Interviewer: The site on this target, an SRPBCC family protein from Nocardia brasiliensis, has an aspartate lying on a strand among valines and arginines. We start from a nanobody, with residues numbered sequentially along each chain.

The target: MASVRKELVVDADPAEIWDIIRDFADGPTRMAPGFAVRSALAEPGYRVVDFADGSVLRERLVVIEENERRFVYSIVGGSVTPEHNNACMQVFPHGDGQTRFVWTHDVLPDALAEPFGAAMDNGLAVFGRSISTSTL

The starting binder: QVQLQESGGGLVQAGGSLRLSCKASGIVSSIYRMTWYRQAPGKERELVALIYSDGGIYTVDSVKGRFTISRDNVQNTVYLEMNNLKPEDTAVYYCNAVVGEDYDFYWGQGTQVTVSS

Here is the predicted structure of the unmutated complex.
């Protein structure tokens, strides 16, 4: 089992970031417009996310924990079908008016860690640009 | 299962046009999305354009305004109209289908497009 962890500090309130992340249907296109090109509910508890590179992911909702601002999902199919995946996005306060966003993927097989990490970096670059209006 | 057959590739001068076709057969009722990819020698396969079962379309910026994806639902055929072709559009073009609740990927064999300067 391999684990990938990425963090980003953005210049927005945690509640604003959480409102995006907790939106299971539209969160990906709100979070990273242009990186994610379509997101929609499929059957109850599942979403399908299409990316600009042509990849498609079918993702199962595991849990939304409002008090912890913790969102857990799992990739179950599409362009890749992991043997195991657990993904978590969590939102924390970071000083005045800022948010620390933490994103993890636990995966099998271990070989998925590198391509997942690269995709997460690309998504976070878009996320940071789309939200941050004061980078200095 | 879905089978895909591309056609319409060939040699064309820069500034010219081609229309690629991709006919889908087999269990076509559960196709979610059909996509044109291309792969130039020594490069990775890249997305060009896609069309969803509901008619939604996405086209990459590098070919936007020059390439148009469309569908004929009667013939289960997806087209790529390629206009104002440039030498950098030279590649093998692959048709792809995403099918069913598992979002399985199916590929055609590819068709060569060569644009001479």

How does the binder meet that aspartate?

Designer: Every structure and outcome here is a computed prediction, with no assay behind it. The aspartate is the target's D50. The binder's Y32 and R33 in CDR1 and Y52 in CDR2 converge on it, while CDR3 lies over the target's V48, V56 and R58.

Interviewer: Is predicted binding lost with V98F?

Designer: Yes, it declines sharply. The binder's V98, in CDR3, only grazes the target's V56, and with phenylalanine the model cannot place the binder reliably. A rigid ring may be too bulky here. The starting design remains our reference.

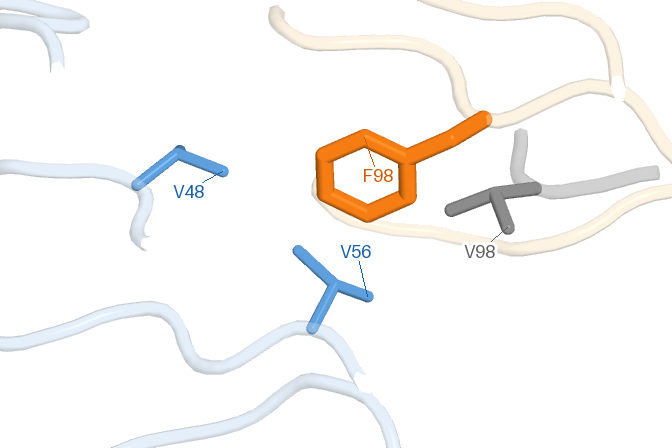
V98F near the target's V48 and V56, with the old side chain gray, the new one orange and target residues blue. The close-ups each come from a single predicted structure, whose polar contacts are dashed; the discussion ignores those that don't recur across predictions.

Interviewer: Where does the Y103D variant land relative to the reference?

Designer: Below it in predicted binding. Y103, also in CDR3, rests against the target's V48 and R58, whereas the aspartate variant has no dependable pose. An acid might seem a good partner for arginine, but it probably cannot replace a ring covering nonpolar surface.

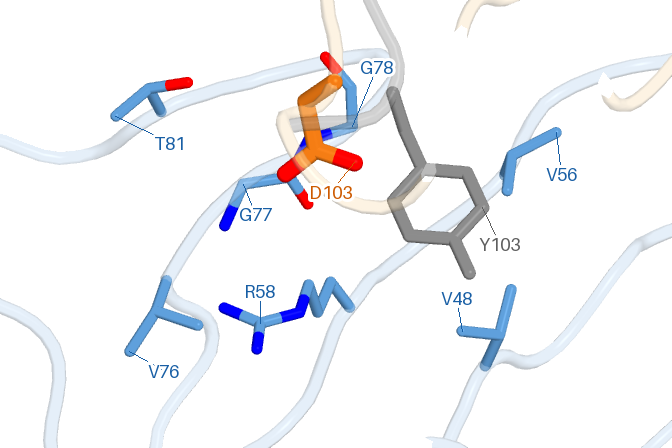
Y103D laid onto the earlier design's pose, with target residues including V48, V56 and R58.

Interviewer: Could Y103F cost the binder some of its grip?

Designer: No, the predicted grip tightens. Phenylalanine keeps the contacts with the target's V48 and R58 and adds V56 and G78, though the binder's F105 lets go of the target's S79. Without the hydroxyl, the ring seems to settle better into this largely nonpolar patch. This variant becomes the reference.

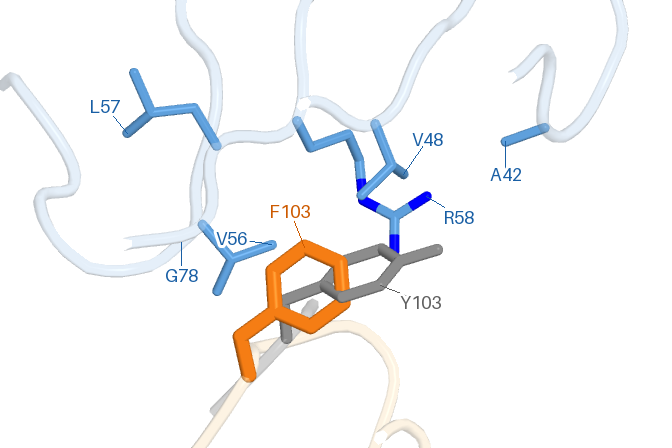
Y103F with target residues including V48, V56, R58 and G78.

Interviewer: Would Y32R+Y58Q hurt the binder's hold?

Designer: Yes, it is expected to weaken binding greatly. In the reference, Y32 lies against the target's D50 and hydrogen bonds to it, and Y58 in CDR2 leans on the target's V37. With both rings gone, no convincing complex emerges, even though arginine could in principle pair with an aspartate. I can't divide the blame between the mutations.

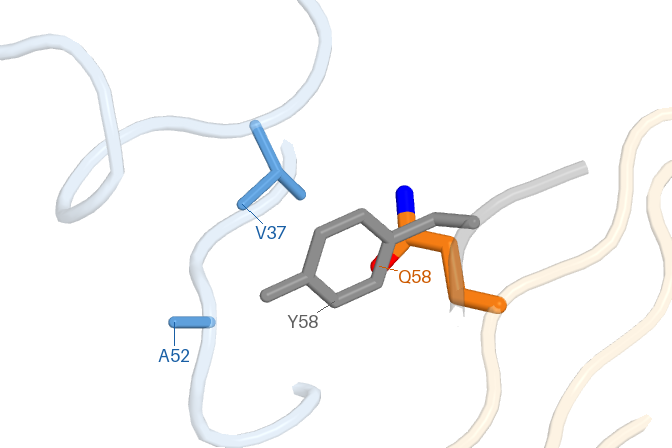
The Y58Q mutation beside the target's V37 and A52.

Interviewer: Does binding suffer with Y32F?

Designer: Yes, the predicted drop is large. This mutation keeps the ring and removes only the hydroxyl, yet the pose becomes uncertain. That points to the hydrogen bond with the target's D50 as an anchor. The same chemical change that helps at binder position 103 is costly beside a carboxylate.

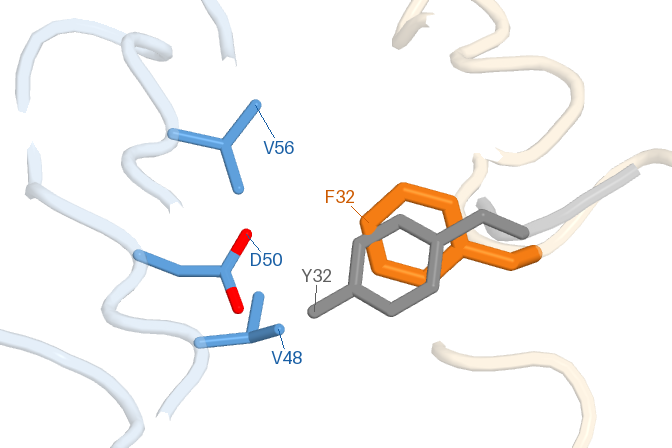
Y32F with the target's V48, D50 and V56.

Interviewer: Where does Y52W+F105D stand against the reference?

Designer: Above it, by the prediction. Like the tyrosine, W52 lies against the target's R38 and D50 and hydrogen bonds to D50, and its larger ring also reaches V37. In CDR3, F105 touches the target's V56, while D105 has no lasting partner. The broader ring could explain the gain, but neither mutation is isolated here. Both go into the new reference.

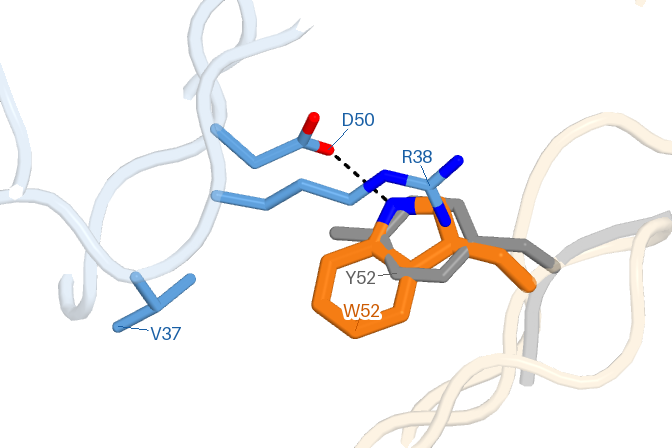
The Y52W mutation with the target's V37, R38 and D50.

Interviewer: Could Y32A loosen the grip?

Designer: Yes, in the model it loosens a great deal. Alanine offers neither the ring that rests on the target's D50 nor the hydroxyl that bonds to it, and the binder has no reliable placement. That agrees with the phenylalanine result.

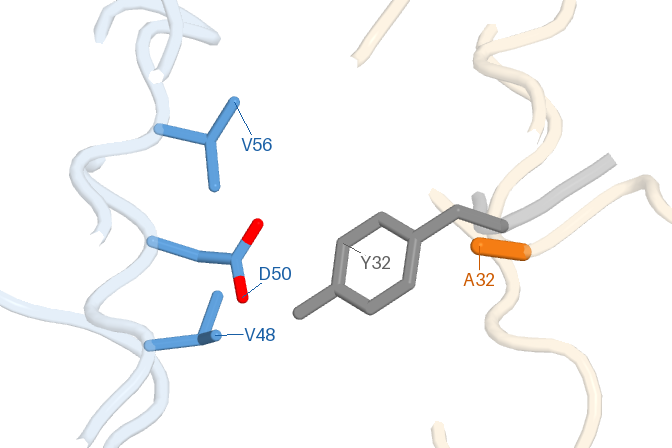
Y32A with the target's V48, D50 and V56.

Interviewer: Would R33K+D54W weaken the interaction?

Designer: Yes, the computed binding is far weaker. The binder's R33 forms a salt bridge with the target's D50 and a hydrogen bond to the backbone of its G54. The binder's D54, in CDR2, forms a salt bridge with the target's R38. Lysine keeps the charge but lacks arginine's flat, branched head, and tryptophan gives up the charge pairing. Either could explain why the variant finds no settled pose.

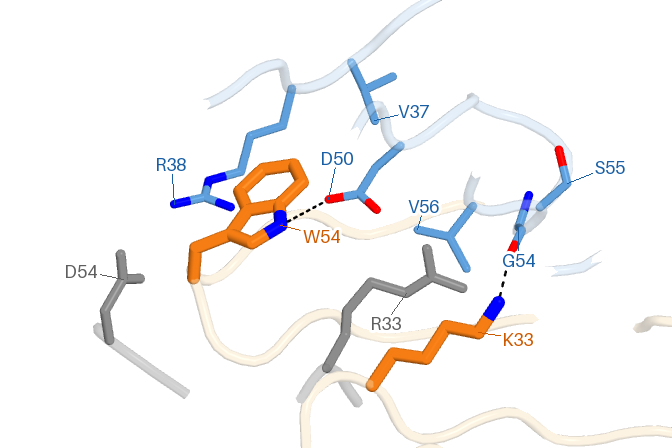
R33K+D54W with target residues including R38, D50 and G54.

Interviewer: Is binding lost with R33E?

Designer: Yes, predicted binding falls steeply, and the pose is no longer trustworthy. Glutamate would put a negative charge where the target's D50 had a positive partner, and it cannot donate the hydrogen bond to the G54 backbone.

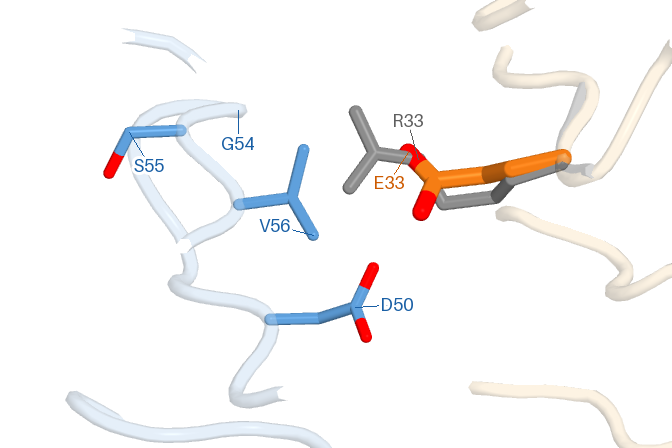
R33E laid onto the earlier design's pose, with the target's D50, G54, S55 and V56.

Interviewer: And where does R33T land?

Designer: Far below the reference in the prediction, also without a clear pose. Threonine is neutral, so repulsion cannot be the whole story at this position. It is short and uncharged, which suggests that losing arginine's links to the target's D50 and G54 is damaging in itself.

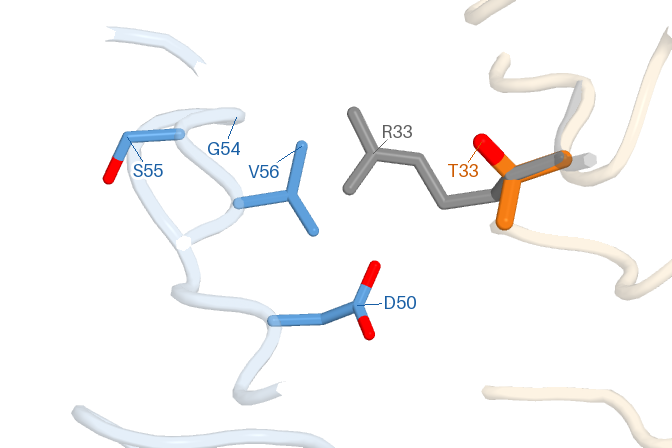
R33T laid onto the earlier design's pose, with the target's D50, G54, S55 and V56.

Interviewer: Could W52Y+F103V cost some grip?

Designer: Yes, the modelled grip is much looser, although this variant does keep a defined pose. Y52 holds the target's R38 and D50 but loses V37. V103 touches the target's V48 and V56 but no longer R58 or G78. Elsewhere, the binder's Y32 picks up V48, and its E101 comes close to the target's like-charged E43. Tyrosine at 52 is already tolerated in earlier designs, so I suspect the missing ring at 103, though the pair doesn't prove it.

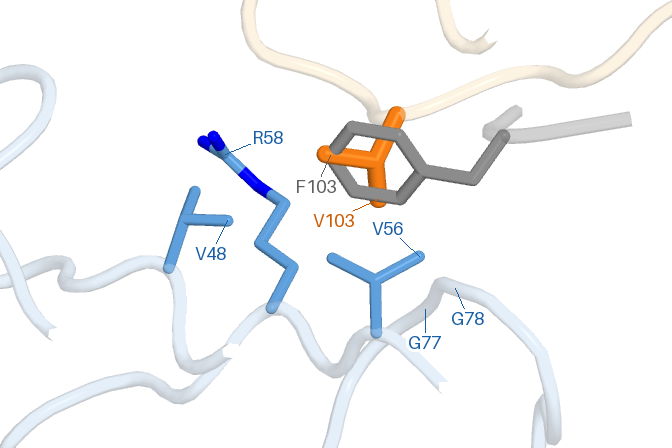
The F103V mutation with target residues including V48, V56, R58 and G78.

Interviewer: Would V98L hurt the binder's hold?

Designer: No, it is predicted to improve it. Leucine sits properly against the target's V56, which valine only brushes. Other contacts appear too: the binder's R33 against the target's G54, framework L47 against D53, and Y58 against A52. Leucine seems long enough to close the gap and, unlike phenylalanine, adaptable enough to fit. It is carried into the reference.

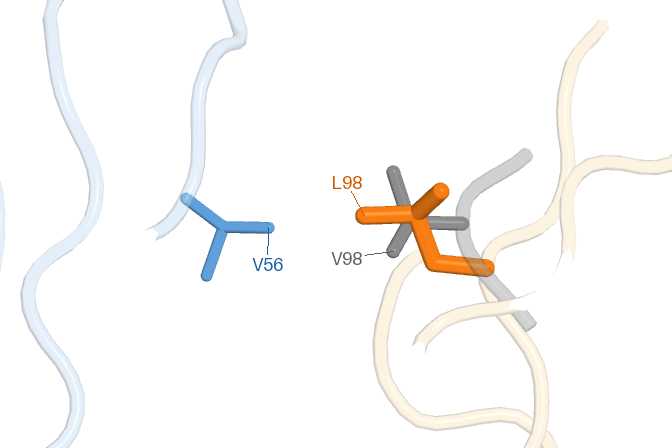
V98L beside the target's V56.

Interviewer: Does binding decline with R33Y+L98V?

Designer: Yes, heavily, according to the model, which finds no firm pose. Tyrosine cannot reproduce R33's salt bridge to the target's D50, and valine undoes leucine's fit against V56. Earlier designs dock well with valine at 98, so losing the arginine is the likelier main cause.

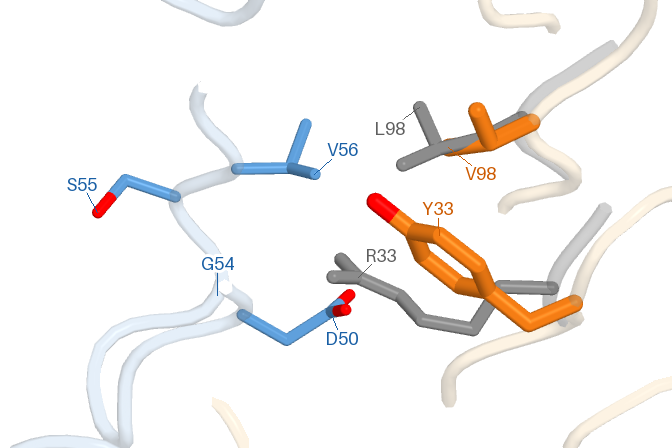
R33Y+L98V laid onto the earlier design's pose, with the target's D50, G54, S55 and V56.

Interviewer: Where does Y32G+R33K fall relative to the reference?

Designer: Far below it in predicted binding, with the placement left in doubt. Both CDR1 partners of the target's D50 change at once. Glycine removes the ring and its hydrogen bond, and may make the loop floppier. Other replacements of Y32 are very costly by themselves, so this doesn't tell us whether lysine alone could serve at 33.

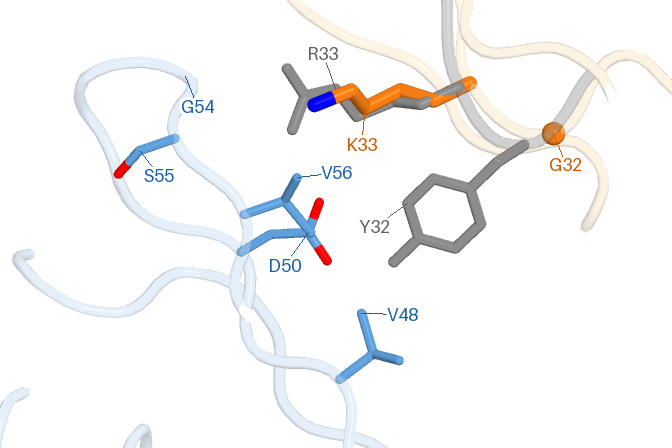
Y32G+R33K laid onto the earlier design's pose, with target residues including V48, D50 and G54.

Interviewer: Could W52F cost the binder some grip?

Designer: No, the predicted grip stays about as before. Phenylalanine still lies against the target's R38 and D50, but loses the V37 contact and the hydrogen bond to D50. Apparently neither is essential here, which is a reason for caution in crediting tryptophan with the earlier gain. The reference keeps W52.

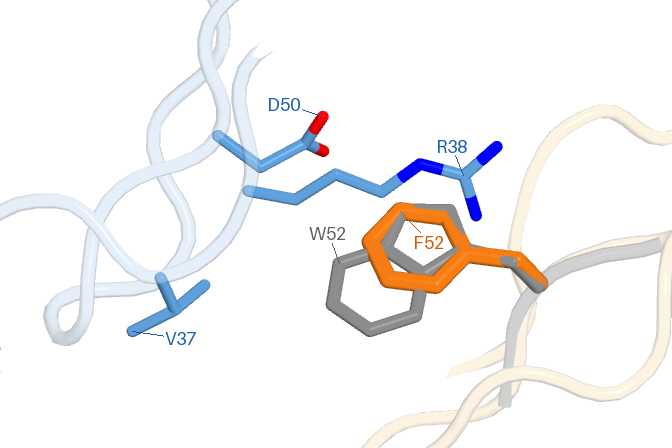
W52F with the target's V37, R38 and D50.

Interviewer: Which design comes out best overall?

Designer: The one carrying Y52W+V98L+Y103F+F105D. Its predicted binding is far better than the starting design's, and its interface is modelled with confidence.

Its sequence: QVQLQESGGGLVQAGGSLRLSCKASGIVSSIYRMTWYRQAPGKERELVALIWSDGGIYTVDSVKGRFTISRDNVQNTVYLEMNNLKPEDTAVYYCNALVGEDFDDYWGQGTQVTVSS

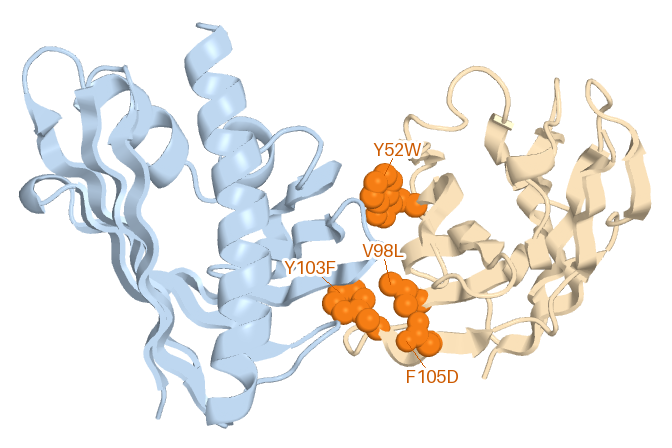
The whole final complex, with the target pale blue, the binder pale orange and the side chains that differ from the start as orange spheres.

Interviewer: So what does this target want from a binder?

Designer: The predictions favor a precise polar anchor with well-fitted nonpolar contacts beside it. The anchor is the binder's Y32, with its hydroxyl on the target's D50, and R33, linking D50 to the G54 backbone. Every variant that alters either fares far worse.

In CDR3, they favor phenylalanine at 103, over the target's V48, V56, R58 and G78, and leucine at 98, against V56. In CDR2, an aromatic ring at 52 suits the target's R38 and D50, with tryptophan and phenylalanine about equal. The binder's D54 pairs with R38 and its Y58 covers V37 and A52, so both are sensible to keep, though neither is changed alone.

The things to avoid are losing the hydroxyl at binder position 32, an acidic or short side chain at 33, a bulky ring at 98, and an acid, or probably any small side chain, at 103.